# Shaping a nanobody against a nucleotidyltransferase domain

A tyrosine near the end of the target chain is the only aromatic residue in a site formed by a helix and neighbouring strands. The target is a polymerase beta nucleotidyltransferase domain-containing protein from Ignavibacteria, and the binder is a nanobody. All structures here are computer models, and every effect on binding is predicted from them, not measured.

Target sequence: MKDERLNNIVKILIDKLHPKKLILFGSRGKEVASFNSDYDIAVDTNQISIREKRELKEKIDEIIGLHKFDLVFLKEVEKGFADLIQKTGKVIYER

Starting nanobody: EVQLVESGGGLVQPGGSLRLSCAASGFTSSTYAMAWFRQAPGKEREGVSGIRSSSGDTYYADSVKGRFTISSDNAKNTVYLQMNSLRPEDTAVYYCARILFFISFDDLLENVEYWGKGTLVTVSS

Numbering runs sequentially along each chain, not by an antibody scheme. Mutations are always in the nanobody, and each design is built on and compared with the incumbent, the best design so far.

## 1. S30Y/L100A/I103W

In CDR1, Ser30 rests against target Arg95. In CDR3, Leu100 contacts target Ile14 and Tyr93, while Ile103 meets target Leu6 and Ile92 and forms a backbone hydrogen bond to Lys90.

The combination is predicted to impair binding severely, and no reliable complex emerges. Alanine may leave a gap and tryptophan may crowd its neighbours, but the three effects cannot be separated.

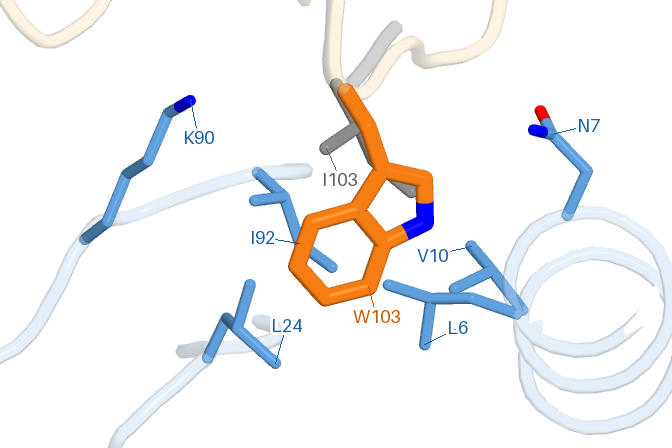
I103W overlaid on the earlier pose near target Leu6, Lys90 and Ile92, with the old side chain gray, the new one orange and target residues blue. These views use one predicted model apiece and draw its polar contacts as dashes; the text follows the consensus of the predictions, so the two can differ.

## 2. F102W

Phe102, in CDR3, only grazes target Ile92. The tryptophan variant outperforms in silico and becomes the incumbent.

Trp102 forms a backbone-to-backbone hydrogen bond with target Ile92. Since the side chain takes no part in that bond, the larger ring probably helps indirectly, by settling the loop against the target strand.

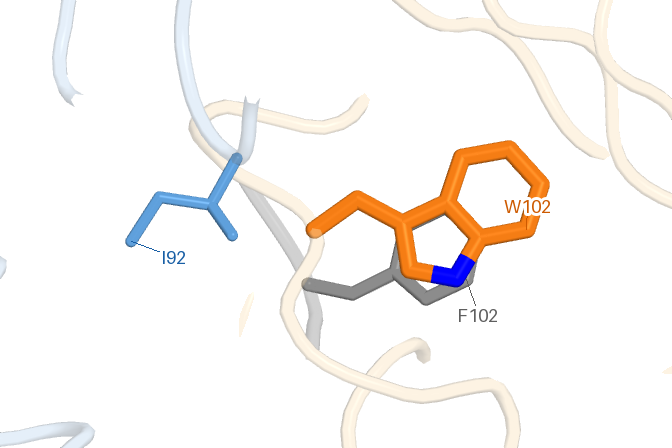
F102W beside target Ile92.

## 3. S104P

Ser104, in CDR3, lightly brushes target Met1. With proline here, predicted affinity falls sharply and the model finds no convincing way to dock. Proline restricts the backbone and lacks an amide hydrogen, so it may distort the adjoining stretch that bonds to the target strand.

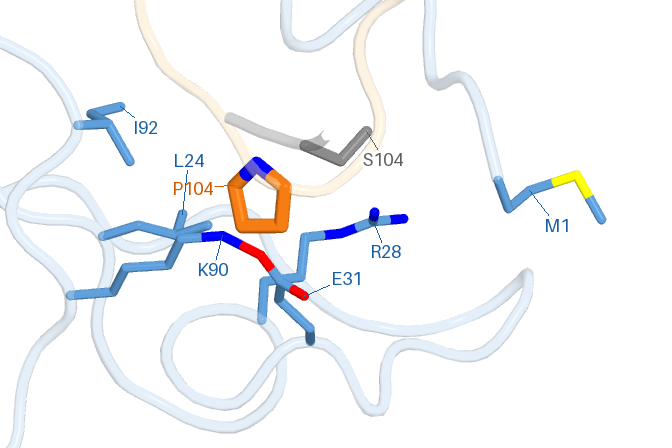
S104P overlaid on the earlier pose, with target Met1, Lys90 and Ile92.

## 4. Y32S

Tyr32, in CDR1, lies against target Tyr93 and Glu94. Serine is far superior by the score and is carried forward.

Ser32 still touches target Tyr93 and now hydrogen-bonds to the backbone of Glu94. Nanobody Ser30 gains a bond to the target Arg95 backbone, and Arg52 gains contact with target Lys90. Nanobody Ser54 trades its bond to target Glu94 for contact with Val91. Removing the bulky ring plausibly lets both CDR1 and CDR2 sit closer to the strand.

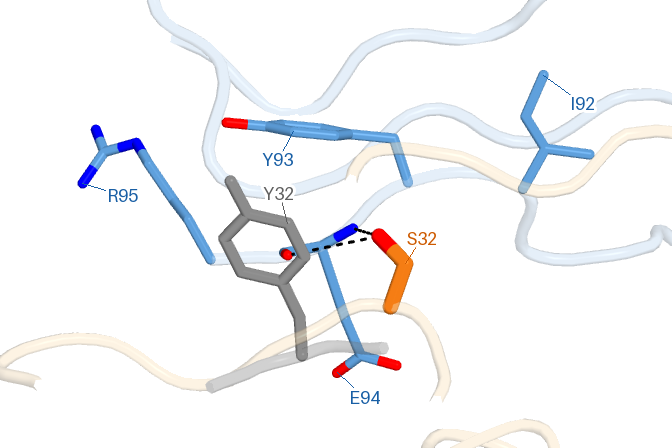
Y32S with target Ile92, Tyr93, Glu94 and Arg95.

## 5. R52G/L100N/D107V

Arg52, in CDR2, touches the like-charged target Lys90 and hydrogen-bonds to the Val91 backbone. Leu100 contacts target Ile14 and Tyr93, and Asp107, in CDR3, leans on target Asn7 and bonds to it.

This design underperforms badly in silico, with no dependable pose. Deleting the arginine side chain or putting a polar amide on a hydrophobic patch could each be costly, though no single mutation can be blamed.

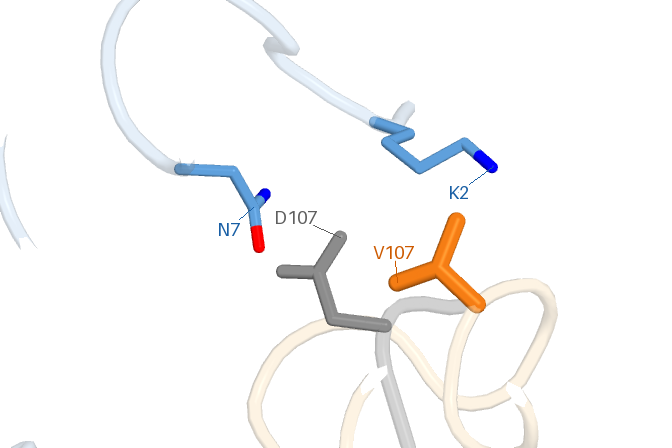
D107V overlaid on the earlier pose, near target Lys2 and Asn7.

## 6. I103F/D106L/E110S

In CDR3, Ile103 contacts target Leu6, Asn7 and Ile92 and keeps its backbone bond to Lys90. Asp106 bonds to the target Met1 backbone, and Glu110 forms a salt bridge with target Lys2.

Together the mutations are predicted to be very damaging, leaving the binding mode unresolved. The phenyl ring may fit poorly, and the lost polar contacts may add to the cost.

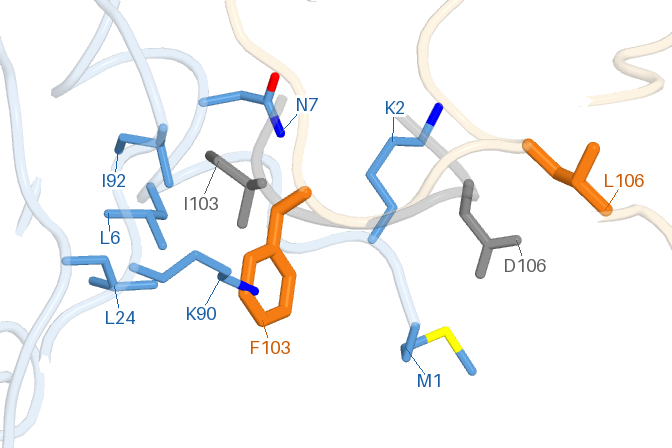
I103F and D106L overlaid on the earlier pose, with target Met1, Leu6, Asn7 and Ile92.

## 7. S32G

Ser32 touches target Tyr93 and hydrogen-bonds to the Glu94 backbone. Glycine is far inferior by the score, so serine stays.

Gly32 hardly reaches target Glu94, and the contacts that nanobody Ser30, Arg52 and Ser54 gained in design 4 disappear, while Ser54 bonds to Glu94 again. Small size alone is evidently not enough: serine probably offers some contact and backbone restraint without the bulk of tyrosine.

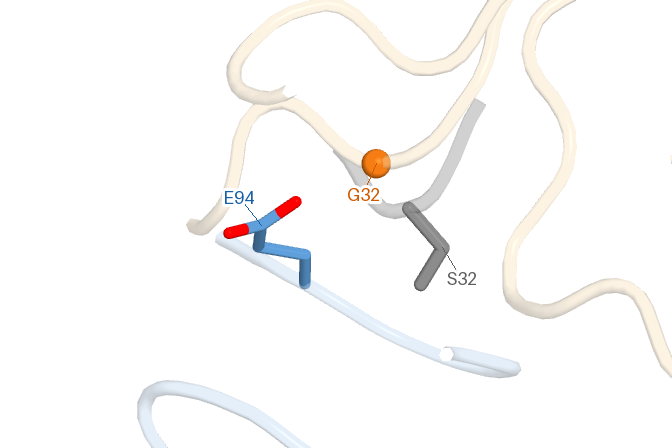
S32G near target Glu94, with the earlier nanobody overlaid on the new pose.

## 8. A33F/D107V/E110D

Ala33, in CDR1, has no consistent contact with the target. Asp107 touches and bonds to target Asn7, and Glu110 pairs with target Lys2. Predicted affinity rises, making this the new incumbent.

Phe33 settles against target Ile92 and Tyr93, and Val107 lies along target Asp3, Glu4 and Asn7. The shorter Asp110 gives up the salt bridge and just skims target Asn7. Nanobody Arg52 leaves target Lys90, touches Val91 and forms a salt bridge with Glu94, to which nanobody Ser54 also bonds. Ser30 and Ser32 lose their bonds to the target backbone.

New aromatic packing and the removal of a negative charge near an acidic part of the helix are both plausible benefits, but neither is tested alone.

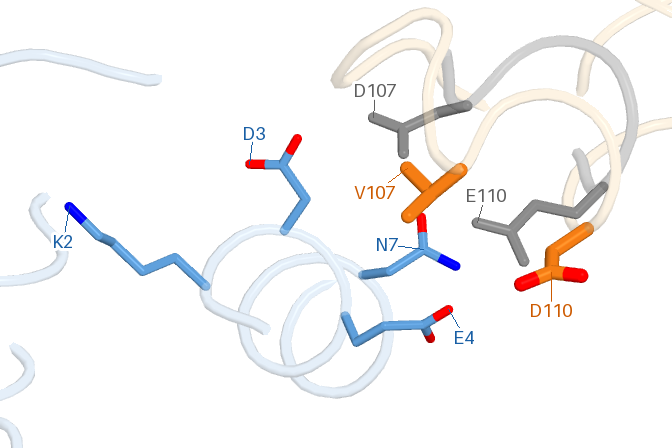
D107V and E110D with target Lys2, Asp3, Glu4 and Asn7.

## 9. T31Y

Thr31, in CDR1, makes only glancing contact with target Glu94. Tyrosine is predicted to be tolerated, with no clear gain, and the incumbent stays.

Tyr31 rests on target Glu94, while nanobody Ile103 loses its backbone bond to target Lys90. The two changes may offset each other.

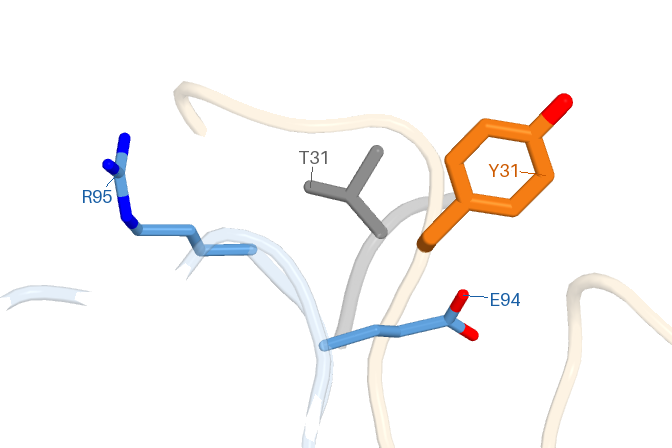
T31Y beside target Glu94 and Arg95.

## 10. I103M

Ile103 now contacts target Asp3, Leu6 and Asn7, with its backbone bonded to Lys90. Methionine is predicted to impair binding greatly.

Met103 keeps that bond and touches target Leu6 and Ile92, but loses Asp3 and Asn7. Nanobody Thr31 gains contact with target Tyr93. Both side chains are hydrophobic, so shape probably matters: compact, branched isoleucine may suit this spot better than flexible methionine, or the large rings in designs 1 and 6.

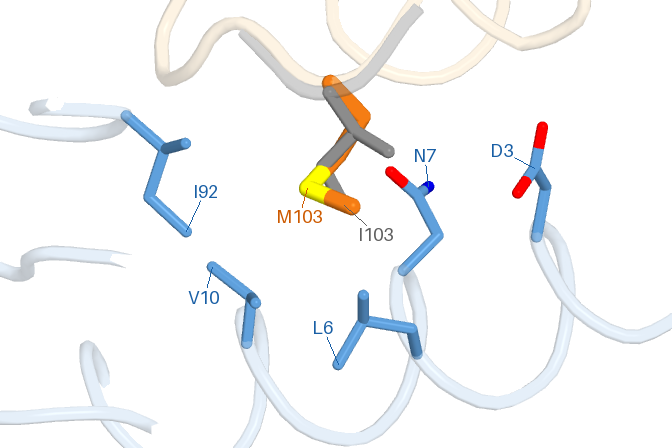
I103M with target Asp3, Leu6, Asn7 and Ile92.

## 11. T31S/S53T/L109E

Thr31 brushes target Glu94, while Ser53 in CDR2 and Leu109 in CDR3 make no lasting contact with the target. Predicted affinity falls steeply, and no trustworthy complex forms. The incumbent's contacts do not explain this, though L109E is the most drastic chemical change.

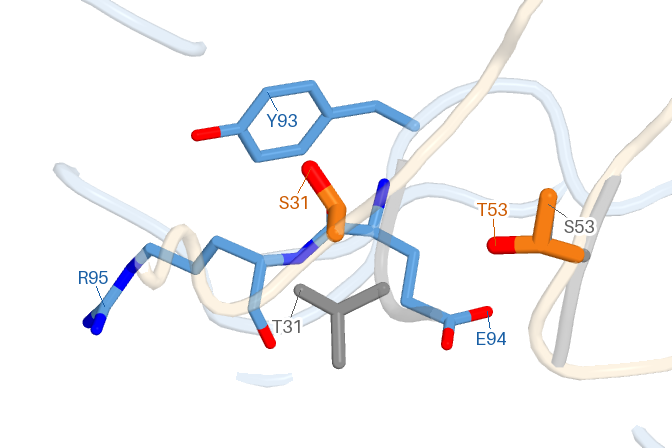
T31S and S53T overlaid on the earlier pose, with target Tyr93, Glu94 and Arg95.

## 12. L109E

Leu109, which has no regular partner on the target, is now mutated alone. The design underperforms in silico by a wide margin.

Glu109 also stays off the target, yet nanobody Ser54 loses its bond to target Glu94, and Ile103 its backbone bond to target Lys90. Any effect is presumably indirect, perhaps through the shape of CDR3.

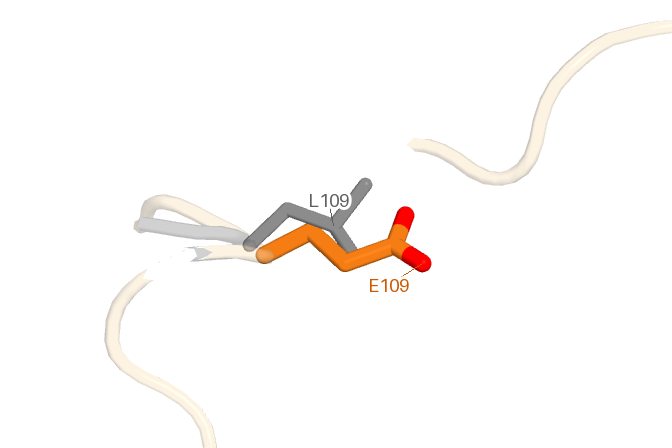
L109E, with the earlier nanobody overlaid on the new pose and no target residue close enough to draw.

## 13. S53T/L109E/V112A

Ser53, Leu109 and the CDR3 residue Val112 all lack stable contacts with the target. This combination is level with the incumbent by the score and is not adopted.

The new residues stay off the target too, but nanobody Asp110 gains a hydrogen bond to target Asn7 and a salt bridge with Lys11. These may compensate for Glu109, whose predicted cost evidently depends on the surrounding sequence.

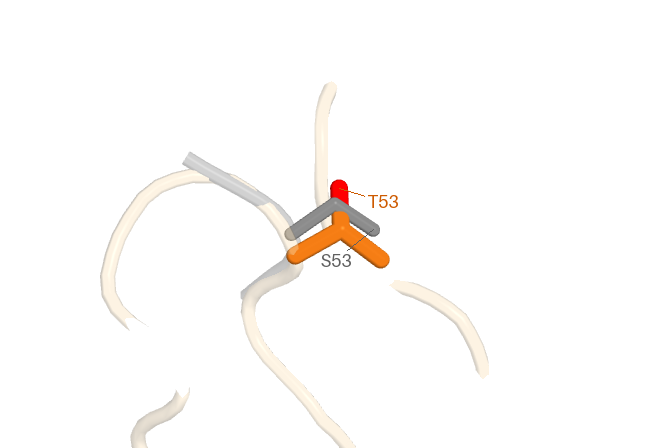
S53T, with no target residue close enough to draw.

## 14. S53T

Ser53 does not engage the target. On its own, threonine leaves predicted affinity essentially unchanged, and serine is kept. Thr53 makes no steady contact either, so its extra methyl group probably has little to act on.

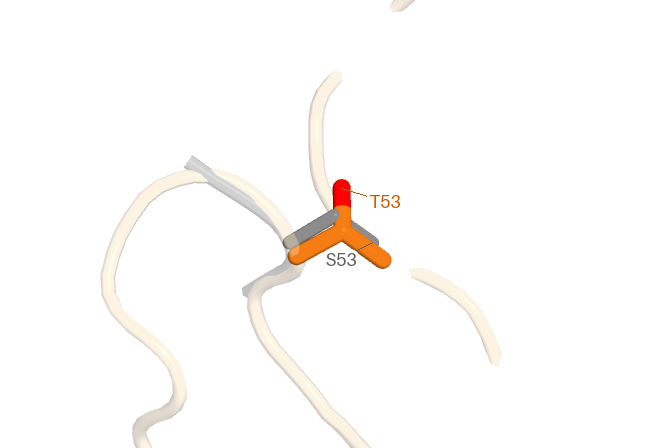
S53T, with no target residue in the close-up.

## 15. V112A

Val112 holds no persistent contact with the target. Alanine is predicted to be neutral and is not carried forward. Ala112 also stays clear of the target, and the Asp110 bonds of design 13 do not appear with this mutation alone.

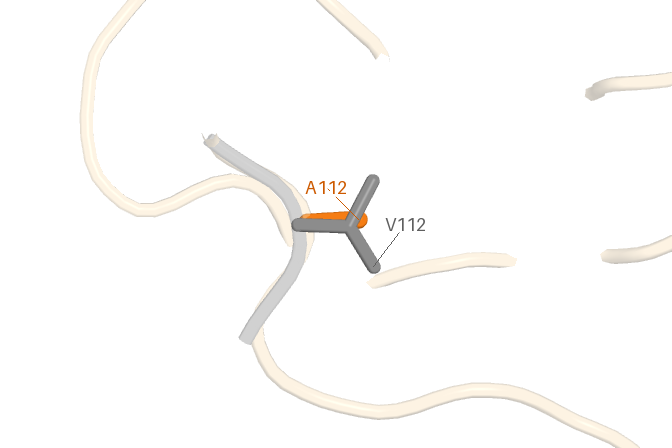
V112A, with no target residue near enough to show.

## 16. T31S/S53T/V112A

Thr31 skims target Glu94, and Ser53 and Val112 lie off the interface. The trio performs about as well as the incumbent in silico and does not replace it.

Ser31 skims target Glu94 in turn, and nanobody Asp110 again bonds to target Asn7 and Lys11. Those extra contacts bring no clear predicted gain. The tolerance of T31S and S53T here also points toward L109E as the main problem in design 11.

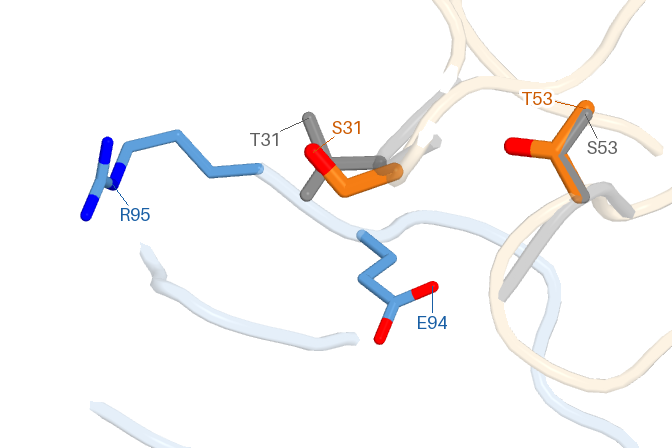
T31S and S53T with target Glu94 and Arg95.

## 17. R52L

Arg52 touches target Val91 and forms a salt bridge with Glu94, although it lies near the positive Lys21. Leucine is inferior by the score.

Leu52 preserves the contact with target Val91 but cannot pair with Glu94, and nanobody Ile103 loses its backbone bond to target Lys90. The salt bridge is probably worth more than relief from the nearby like charge.

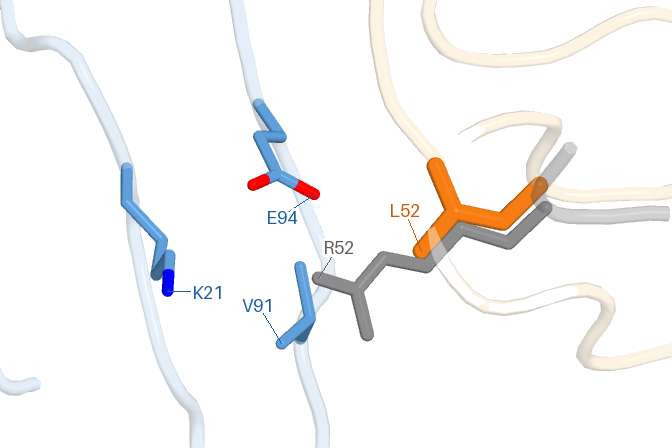
R52L with target Lys21, Val91 and Glu94.

## 18. R52E/F101T/D106K

Arg52 pairs with target Glu94, and Asp106 sits near the like-charged target Asp3. Phe101, in CDR3, nestles among target Asn7, Val10, Lys11, Ile14 and Tyr93.

The mutations are predicted to be highly damaging, and no credible pose results. Glu52 would face another acid, and threonine could not fill the space left by the phenyl ring. Either might mask any benefit from Lys106.

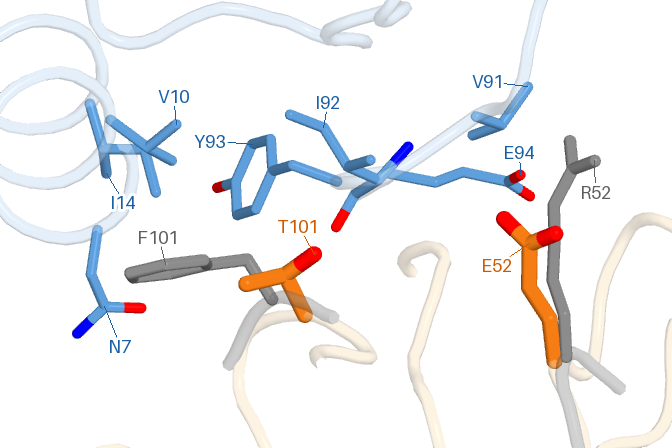
F101T and R52E overlaid on the earlier pose, with target Val10, Ile14, Tyr93 and Glu94.

## What the target wants

The best design overall is design 8, carrying Y32S/A33F/F102W/D107V/E110D. It is predicted to bind far better than the starting nanobody, and its interface is modelled with confidence.

Final nanobody: EVQLVESGGGLVQPGGSLRLSCAASGFTSSTSFMAWFRQAPGKEREGVSGIRSSSGDTYYADSVKGRFTISSDNAKNTVYLQMNSLRPEDTAVYYCARILFWISFDVLLDNVEYWGKGTLVTVSS

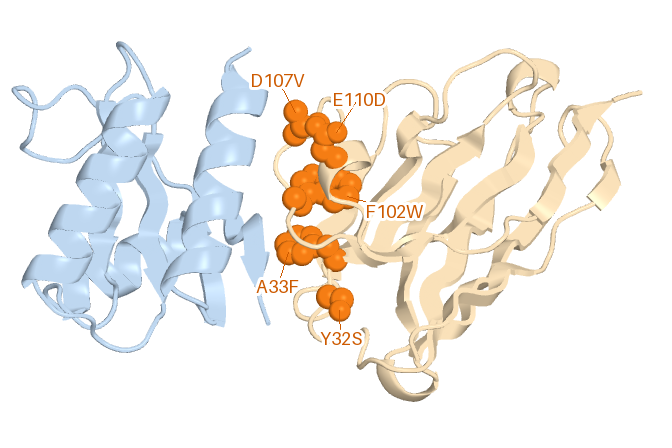
The final complex, with the target pale blue, the nanobody pale orange and side chains that differ from the start as orange spheres.

The predictions favor hydrophobic side chains around target Tyr93. Nanobody Leu100 and Phe101 span the patch it shares with Ile14, and Phe33 covers it alongside target Ile92, although these positions are only ever mutated in combinations. Single mutations support tryptophan at 102, whose backbone bonds to the target strand, and isoleucine at 103, against the helix.

At the edges, the models favor a small serine at nanobody position 32 and arginine at 52, which joins Ser54 in engaging target Glu94. Along the target helix, uncharged Val107 covers Asp3, Glu4 and Asn7, while nanobody Ser104 and Asn111 supply hydrogen bonds to Asp3 and Asn7 respectively.

The substitutions tried at nanobody positions 31, 53 and 112 offer little predicted gain. The predictions argue against tyrosine or glycine at 32, loss of the positive charge at 52, methionine and probably large rings at 103, proline at 104 and, in most backgrounds tested, glutamate at 109.